# Editing a nanobody against a thioredoxin

The target is a thioredoxin, a small redox protein, from an unclassified Armatimonadota bacterium. The site spans two helical stretches and neighbouring loops, mixing hydrophobic side chains with acidic and polar ones.

Target sequence: MSNPIIQLTTANFKSEVLDNETPILIDFWAPWCGPCRAMKPILAEVAETVAGKARIAQLNVDDEPEIASIFGISSIPTCYLMKGNRALTSFTGVLPPGEVASRILAKVDTV

Starting nanobody: QVQLVESGGGLVQAGGSLRLSCAASGRTSNILTMGWFRQAPGKERDIVAAIAIKSGLPYYADSVKGRFTISRDNAKNTVYLQMNSLKPEDTAVYYCNAQERKGGRFDEESSWGQGTQVTVSS

Folding the sequences together gives this model.
């Protein structure tokens, strides 16, 4: 099952996140952020693990400062797990793929 | 600094409508987002809606989605909150908020209005 990482922008944010009830983990990142570069391979592994239950996305805070502001992003990498317009959980910093997947599944397997 | 002035609050019966306005003045060119928060007695201040100033992308709390509409008039540096199908649980002081870029990355400053009371009678 394919679960590609979605690249979020102002153009698709509403349709992919706010108007979509399938859970999505959003990685807020920037090219100048060294630790952020470690997240992409982690998220690729997580996407396979959570396929069918959650989607995985990234948002470049340099390109989308207004969206980062709405979420109050003050450090990166920061991840938000969203279901529609609700934040189910968030975390800051790089975590191992198993831990990221576990945090997602803990929220999407409950009501 | 940015100054925010709210207006449009009041008393309305359940099912009714109100329209809040928030005019921003001062140094407004660095505002990233504006929005509305509300606080009922004994509760924390919660987001109601926000709008990205340049893109117009709106965000709504789950409890108001479909009933409230946030909009902007950038020529007037003003945002509006159209509140329809009001319920008694919408009763709160509504505060306008602006987030502005200060200088560095993630260096944002919040500005708040003085608040306007919305009361929804059953």
């Amino acid at each position: 099952m394919s679960n590609p990482i979605i690249q979020l922008t102002t153009a698709n944010f509403k349709s992919e996140v706010l108007d979509n009830e399938t859970p999505i983990l959003i990685d807020f990142w920037a090219p100048w952020c060294g630790p952020c570069r470690a997240m992409k391979p982690i998220l690729a592994e997580v996407a396979e693990t959570v396929a069918g239950k959650a989607r995985i996305a990234q948002l470049n805070v340099d390109d989308e400062p207004e969206i980062a502001s709405i979420f109050g992003i003050s450090s990166i990498p920061t991840c938000y797990l969203m279901k529609g317009n609700r934040a189910l959980t968030s975390f800051t910093g790089v975590l191992p793929p198993g831990e990221v997947a576990s945090r997602i599944l803990a929220k999407v397997d409950t009501v | 600094q940015v100054q925010l002035v709210e207006s449009g609050g009041g008393l309305v019966q359940a099912g009714g409508s109100l329209r809040l306005s928030c005019a921003a003045s001062g140094r407004t060119s660095n505002i990233l987002t504006m929005g509305w928060f509300r606080q009922a007695p004994g509760k924390e201040r919660d987001i109601v809606a926000a709008i990205a100033i340049k893109s117009g992308l709106p965000y709504y709390a789950d409890s108001v989605k479909g009933r409230f509409t946030i909009s902007r008039d950038n020529a007037k540096n003003t945002v509006y909150l159209q509140m329809n199908s009001l319920k008694p649980e919408d009763t709160a002081v509504y505060y306008c908020n602006a987030q502005e870029r200060k200088g560095g990355r993630f260096d944002e400053e919040s500005s708040w209005g003085q608040g306007t009371q919305v009361t929804v009678s059953s």

Every structure and binding outcome here is computed, not measured. Residues are numbered sequentially along each chain, not by an antibody scheme. Each mutant is built on and compared with the best design so far, called the reference.

## 1. Leu32Phe

The Leu32Phe mutant is predicted to associate far less readily than the starting design, which remains the reference. Leu32, in CDR1, rests against target Ser69. The mutant has no reliable docked structure, so the cause is uncertain, but a rigid ring may not fit here.

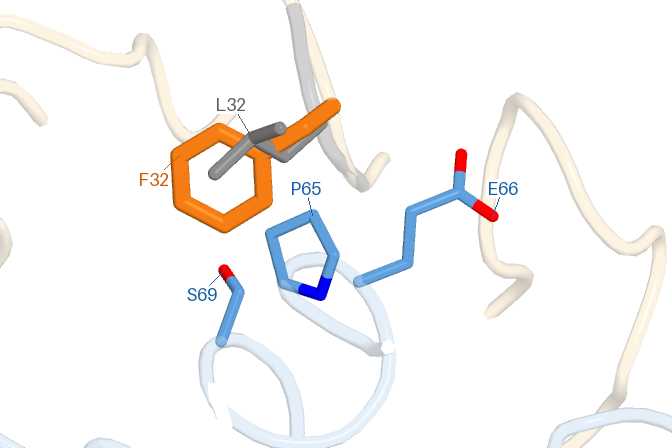
Leu32Phe overlaid on the earlier pose near target Pro65, Glu66 and Ser69, with the old side chain gray, the new one orange and target residues blue. In every panel, a dashed line is a polar contact in that particular model; the text goes by what most predictions agree on, which may be fewer bonds.

## 2. Arg105Ile

Arg105Ile yields a tighter predicted binder and becomes the reference. In CDR3, arginine lies against target Trp32, while isoleucine reaches both Trp32 and Val61. Binder Thr33 also gains contact with target Ile70. Removing a charge from beside these hydrophobic residues may be what helps.

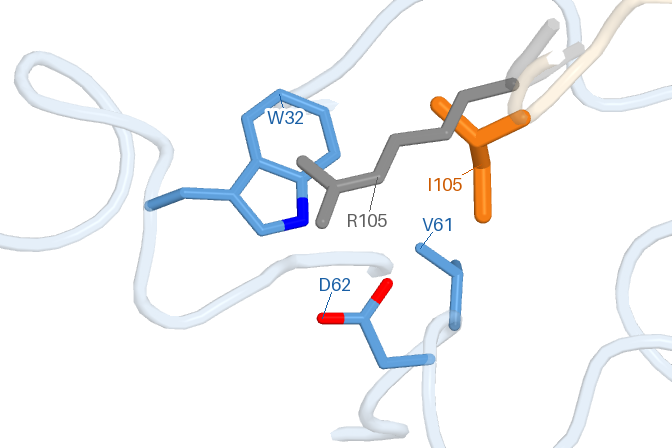
Arg105Ile with target Trp32, Val61 and Asp62.

## 3. Ala52Gly

With Ala52Gly, the modelled interaction is reinforced, and the edit is kept. This CDR2 alanine presses on target Glu66, whereas glycine only grazes Glu66 and Ile70. Losing the methyl group may relieve crowding where binder residues 53 to 55 hydrogen-bond to Glu66 through their backbone.

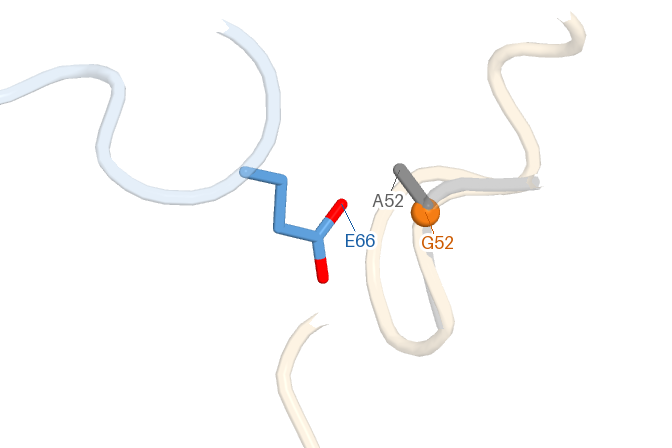
Ala52Gly with target Glu66.

## 4. Ser55Gly + Leu57Gly + Pro58Phe

Ser55Gly + Leu57Gly + Pro58Phe is predicted to impair binding severely and is discarded. In the reference CDR2, Ser55 hydrogen-bonds to target Glu66, Leu57 covers target Phe13 and Ile67, and Pro58 brushes target Leu18. No dependable pose emerges. Lost side chains and a floppier loop could both matter, but no single edit can be blamed.

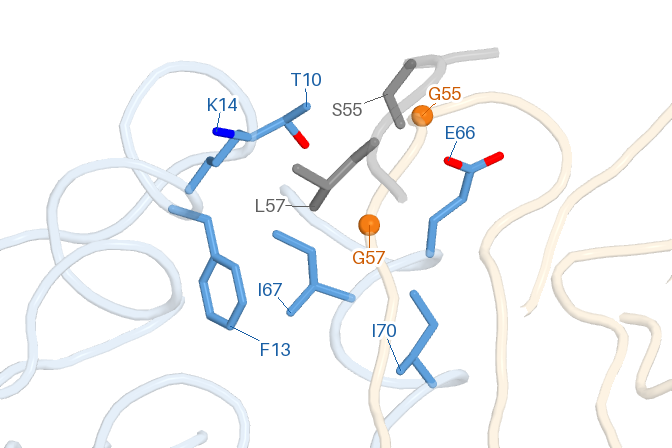
Ser55Gly and Leu57Gly with target Thr10, Phe13, Lys14, Glu66, Ile67 and Ile70.

## 5. Leu57Phe

The Leu57Phe mutant is expected to associate more readily and becomes the reference. The ring keeps leucine's contacts with target Phe13 and Ile67 and adds Thr10, Leu18 and Ile70, probably filling this largely hydrophobic patch better. Binder Ala50 also meets target Ile70, although binder Tyr59 loses its packing against target Asn85.

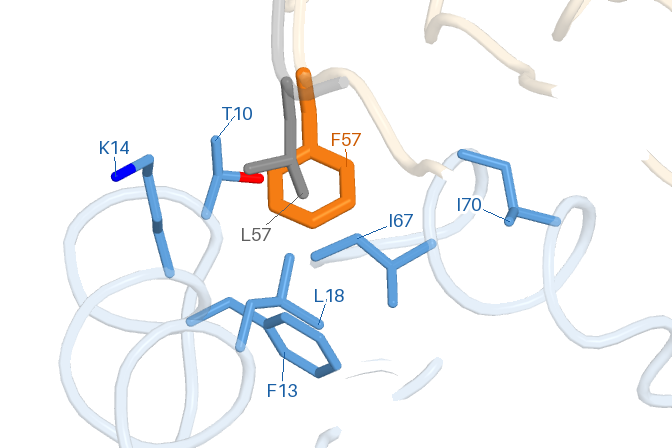
Leu57Phe with target Thr10, Phe13, Lys14, Leu18, Ile67 and Ile70.

## 6. Phe106Ile

Phe106Ile yields a predicted binder equivalent to the reference and is not adopted. Both CDR3 side chains touch target Val61, Ser74 and Ile76, but isoleucine trades Ile73 for Trp32 and Ser75. Binder Phe57 and Ile105 lose some contacts. An aromatic ring seems unnecessary at 106.

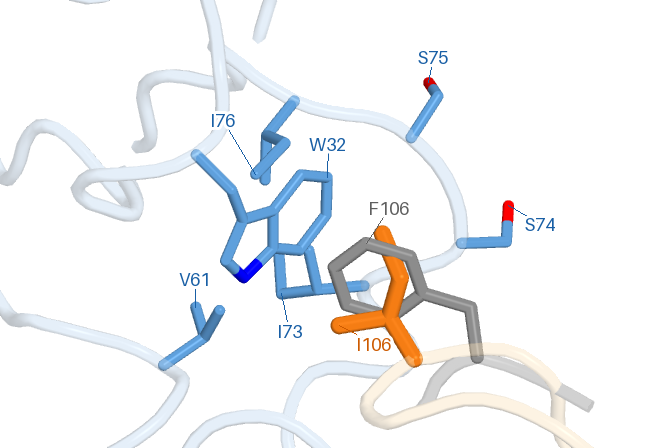
Phe106Ile with target Trp32, Val61, Ile73, Ser74, Ser75 and Ile76.

## 7. Ile105Tyr

Ile105Tyr leaves the computed interaction undisturbed, so isoleucine stays. In the reference it touches target Trp32, Val61 and Asp62. Tyrosine keeps only Trp32, which binder Phe106 now also reaches. The exact fit at 105 appears to matter little.

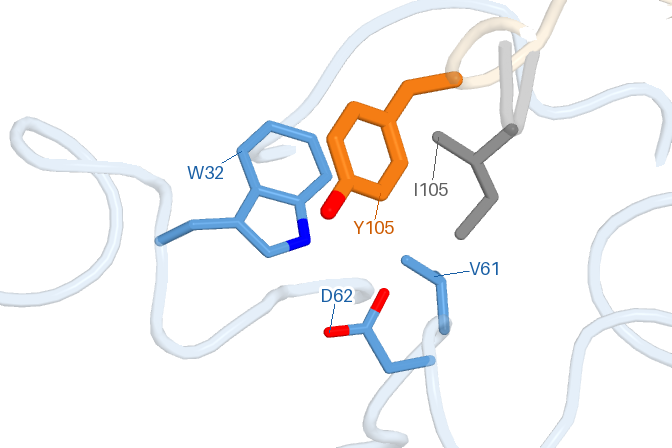
Ile105Tyr with target Trp32, Val61 and Asp62.

## 8. Gln99Arg + Phe106Ile + Glu108Leu

Gln99Arg + Phe106Ile + Glu108Leu improves predicted binding, and all three CDR3 edits are carried forward. Gln99 hardly reaches target Ser69, whereas arginine hydrogen-bonds to the backbone of Ser69 and Ile70. Ile106 exchanges target Ile73 for Ser75, and Leu108 replaces a hydrogen bond to Ser69 with nonpolar contact.

Elsewhere, binder Thr33 gains packing against target Ser69, while binder Phe57 loses target Ile70 and binder Lys65 loses its bond to target Leu18. Phe106Ile was neutral alone, which points toward the other edits without separating them.

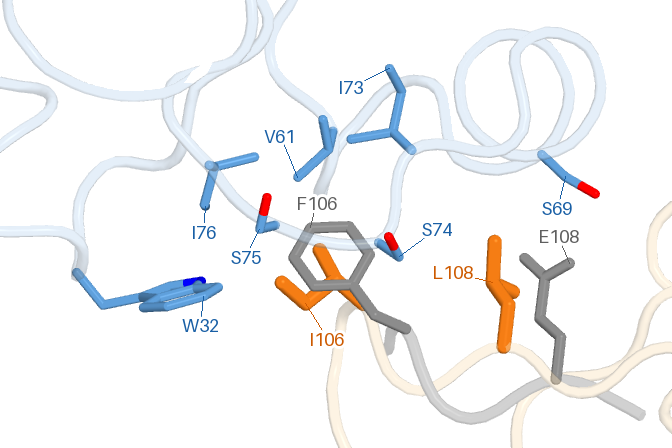
Phe106Ile and Glu108Leu with target Trp32, Val61, Ser69, Ile73, Ser74, Ser75 and Ile76.

## 9. Thr33Ser

The Thr33Ser mutant is predicted to associate far less readily and is dropped. In CDR1, threonine sits against target Glu66 and Ser69 and hydrogen-bonds to the latter. Serine keeps that bond, adds one to the Ser69 backbone and touches Ile70, but loses Glu66. Threonine's methyl group may steady the fit, though the contacts hardly explain so large a loss.

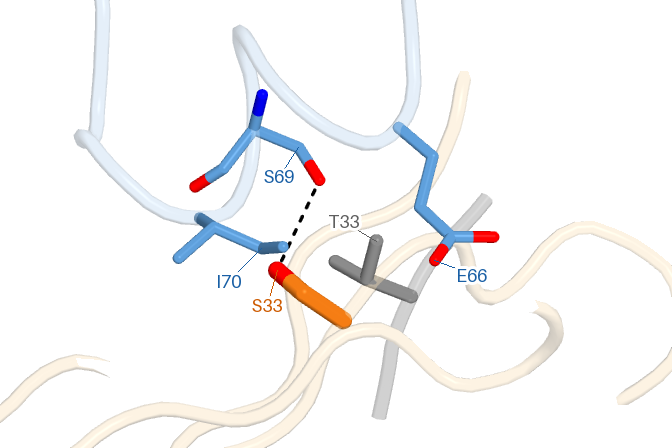
Thr33Ser with target Glu66, Ser69 and Ile70.

## 10. Gly52His

Gly52His yields a much looser predicted binder, so glycine stays. Glycine just skims target Glu66, but histidine lies against target Gly72 and Ser74, with the nanobody docked differently. The original arrangement probably has no room for the ring.

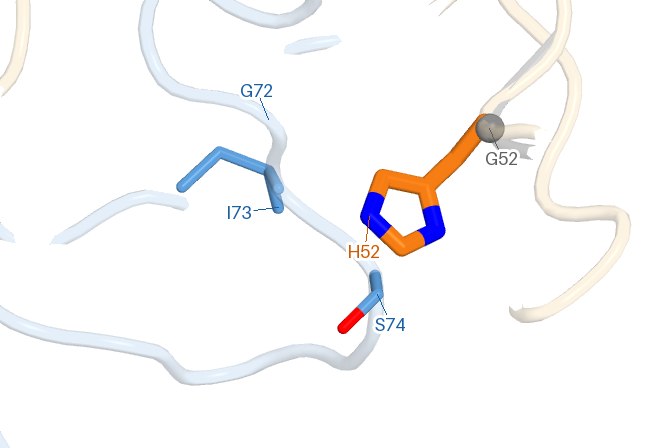
Gly52His with target Gly72, Ile73 and Ser74, the old binder overlaid on the new pose.

## 11. Gly52Glu

Gly52Glu badly undermines the modelled interaction and is rejected. No trustworthy pose is found. Glutamate would put a negative charge beside target Glu66, but since alanine and histidine also trail glycine, lack of space is the simpler shared explanation.

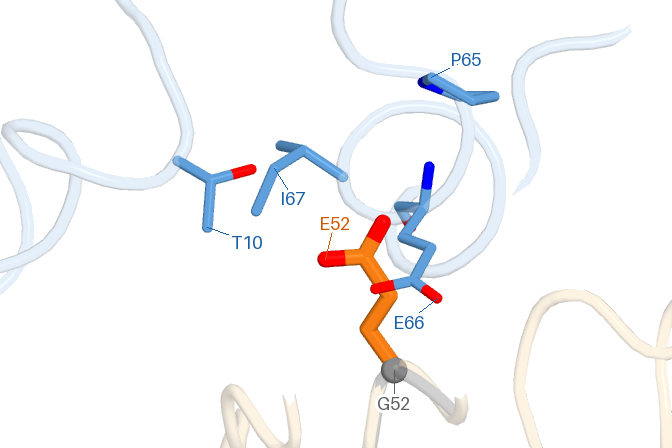
Gly52Glu overlaid on the earlier pose near target Thr10, Pro65, Glu66 and Ile67.

## 12. Ser55Arg

Ser55Arg impairs predicted binding and is not kept. Serine bonds to target Glu66 through both backbone and side chain. Arginine retains the backbone bond, adds hydrogen bonds to target Thr10 and the Asp63 backbone, and forms a salt bridge with target Glu64. Binder Lys65 also pairs with target Asp19. These gains apparently fail to repay the lost hydroxyl bond and the cost of immobilizing a long side chain.

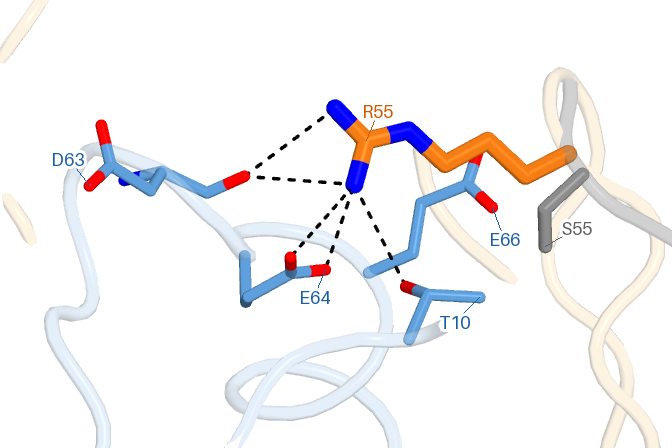
Ser55Arg with target Thr10, Asp63, Glu64 and Glu66.

## 13. Ala50Pro

The Ala50Pro mutant is expected to associate as readily as the reference, which stands. Both small, nonpolar residues contact target Ile70 from CDR2, and proline's constrained backbone brings no evident benefit or penalty.

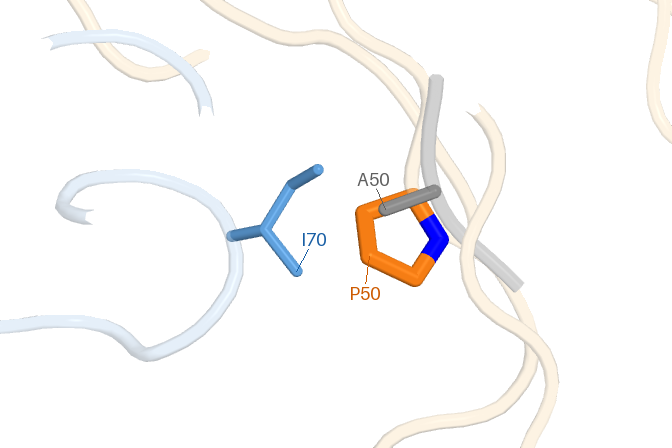
Ala50Pro with target Ile70.

## 14. Arg99Gly

Arg99Gly yields a looser predicted binder, so arginine stays. Glycine scarcely reaches target Ser69 and loses the hydrogen bonds to the Ser69 and Ile70 backbone. This suggests that arginine contributes, plausibly by engaging exposed carbonyls at the helix end, though glycine may also loosen CDR3.

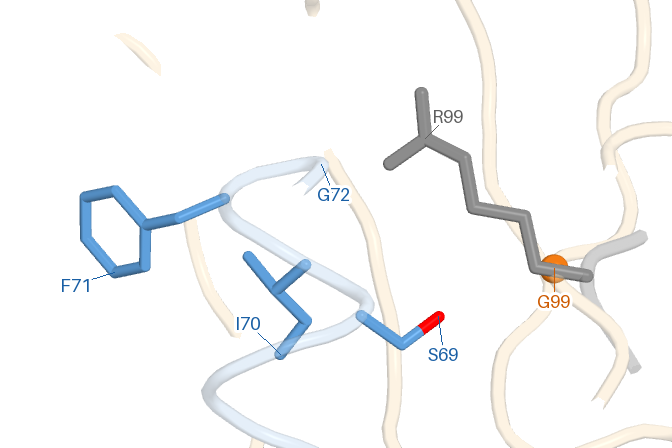
Arg99Gly with target Ser69, Ile70, Phe71 and Gly72.

## 15. Ile106Gly

Ile106Gly leaves the computed interaction about the same and is not adopted. Contacts with target Val61, Ser74, Ser75 and Ile76 shrink to a light touch on Ser74. Neighbours may compensate: binder Ile105 reaches target Ile73 and Ile76, and binder Arg101 hydrogen-bonds to the Ile73 backbone.

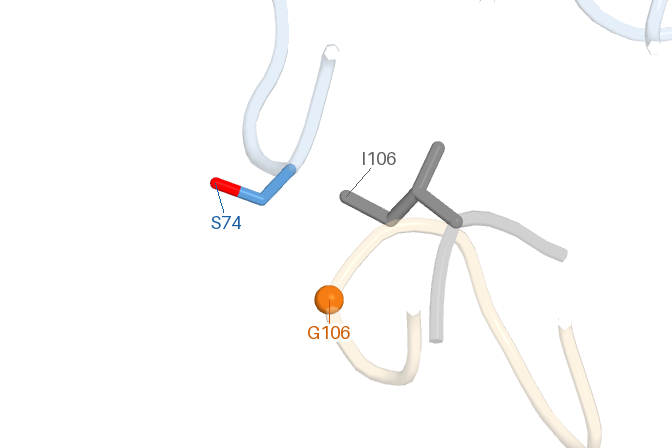
Ile106Gly with target Ser74, the old binder overlaid on the new pose.

## 16. Ile105Asn

Ile105Asn probably makes no difference to predicted binding, and the reference stands. Isoleucine touches target Val61 and Asp62, while asparagine holds no lasting contact. Binder Leu108 gains target Gly72. Since tyrosine and asparagine each match isoleucine, the earlier gain may owe more to removing arginine than to hydrophobic packing.

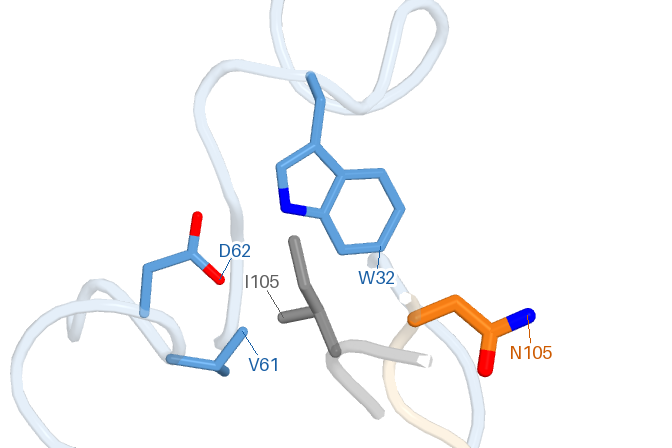
Ile105Asn with target Trp32, Val61 and Asp62.

## What this target wants

The best design is mutant 8, carrying Ala52Gly + Leu57Phe + Gln99Arg + Arg105Ile + Phe106Ile + Glu108Leu. It is predicted to bind far better than the start, with a confidently modelled interface.

Final nanobody: QVQLVESGGGLVQAGGSLRLSCAASGRTSNILTMGWFRQAPGKERDIVAAIGIKSGFPYYADSVKGRFTISRDNAKNTVYLQMNSLKPEDTAVYYCNARERKGGIIDLESSWGQGTQVTVSS

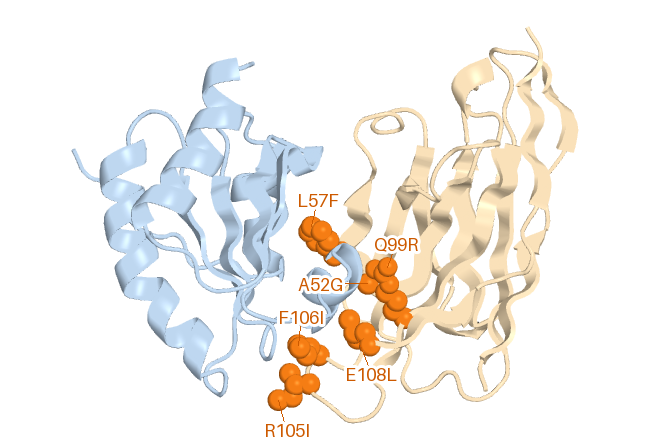
The final complex, with the target pale blue, the binder pale orange and side chains that differ from the start as orange spheres.

The predictions favor a close fit around target Glu66, Ser69 and Ile70. On the binder, that means glycine at 52, serine at 55 to hydrogen-bond to Glu66, leucine at 32 and threonine at 33 against Ser69, and arginine at 99 to reach the helix backbone. They also favor phenylalanine at 57 over the target's Phe13, Leu18 and Ile67 patch. Binder Tyr59 and Tyr60 bond to target Asn85, but their importance is untested, and Leu108 is never tested alone.

Binder positions 105 and 106 tolerate varied uncharged residues, and 50 accepts alanine or proline. The predictions argue against added bulk at 32 or 52, trimming Thr33 or Arg99, stripping Ser55 and Leu57 while replacing Pro58, and arginine at 55 or 105, even where an edit adds contacts.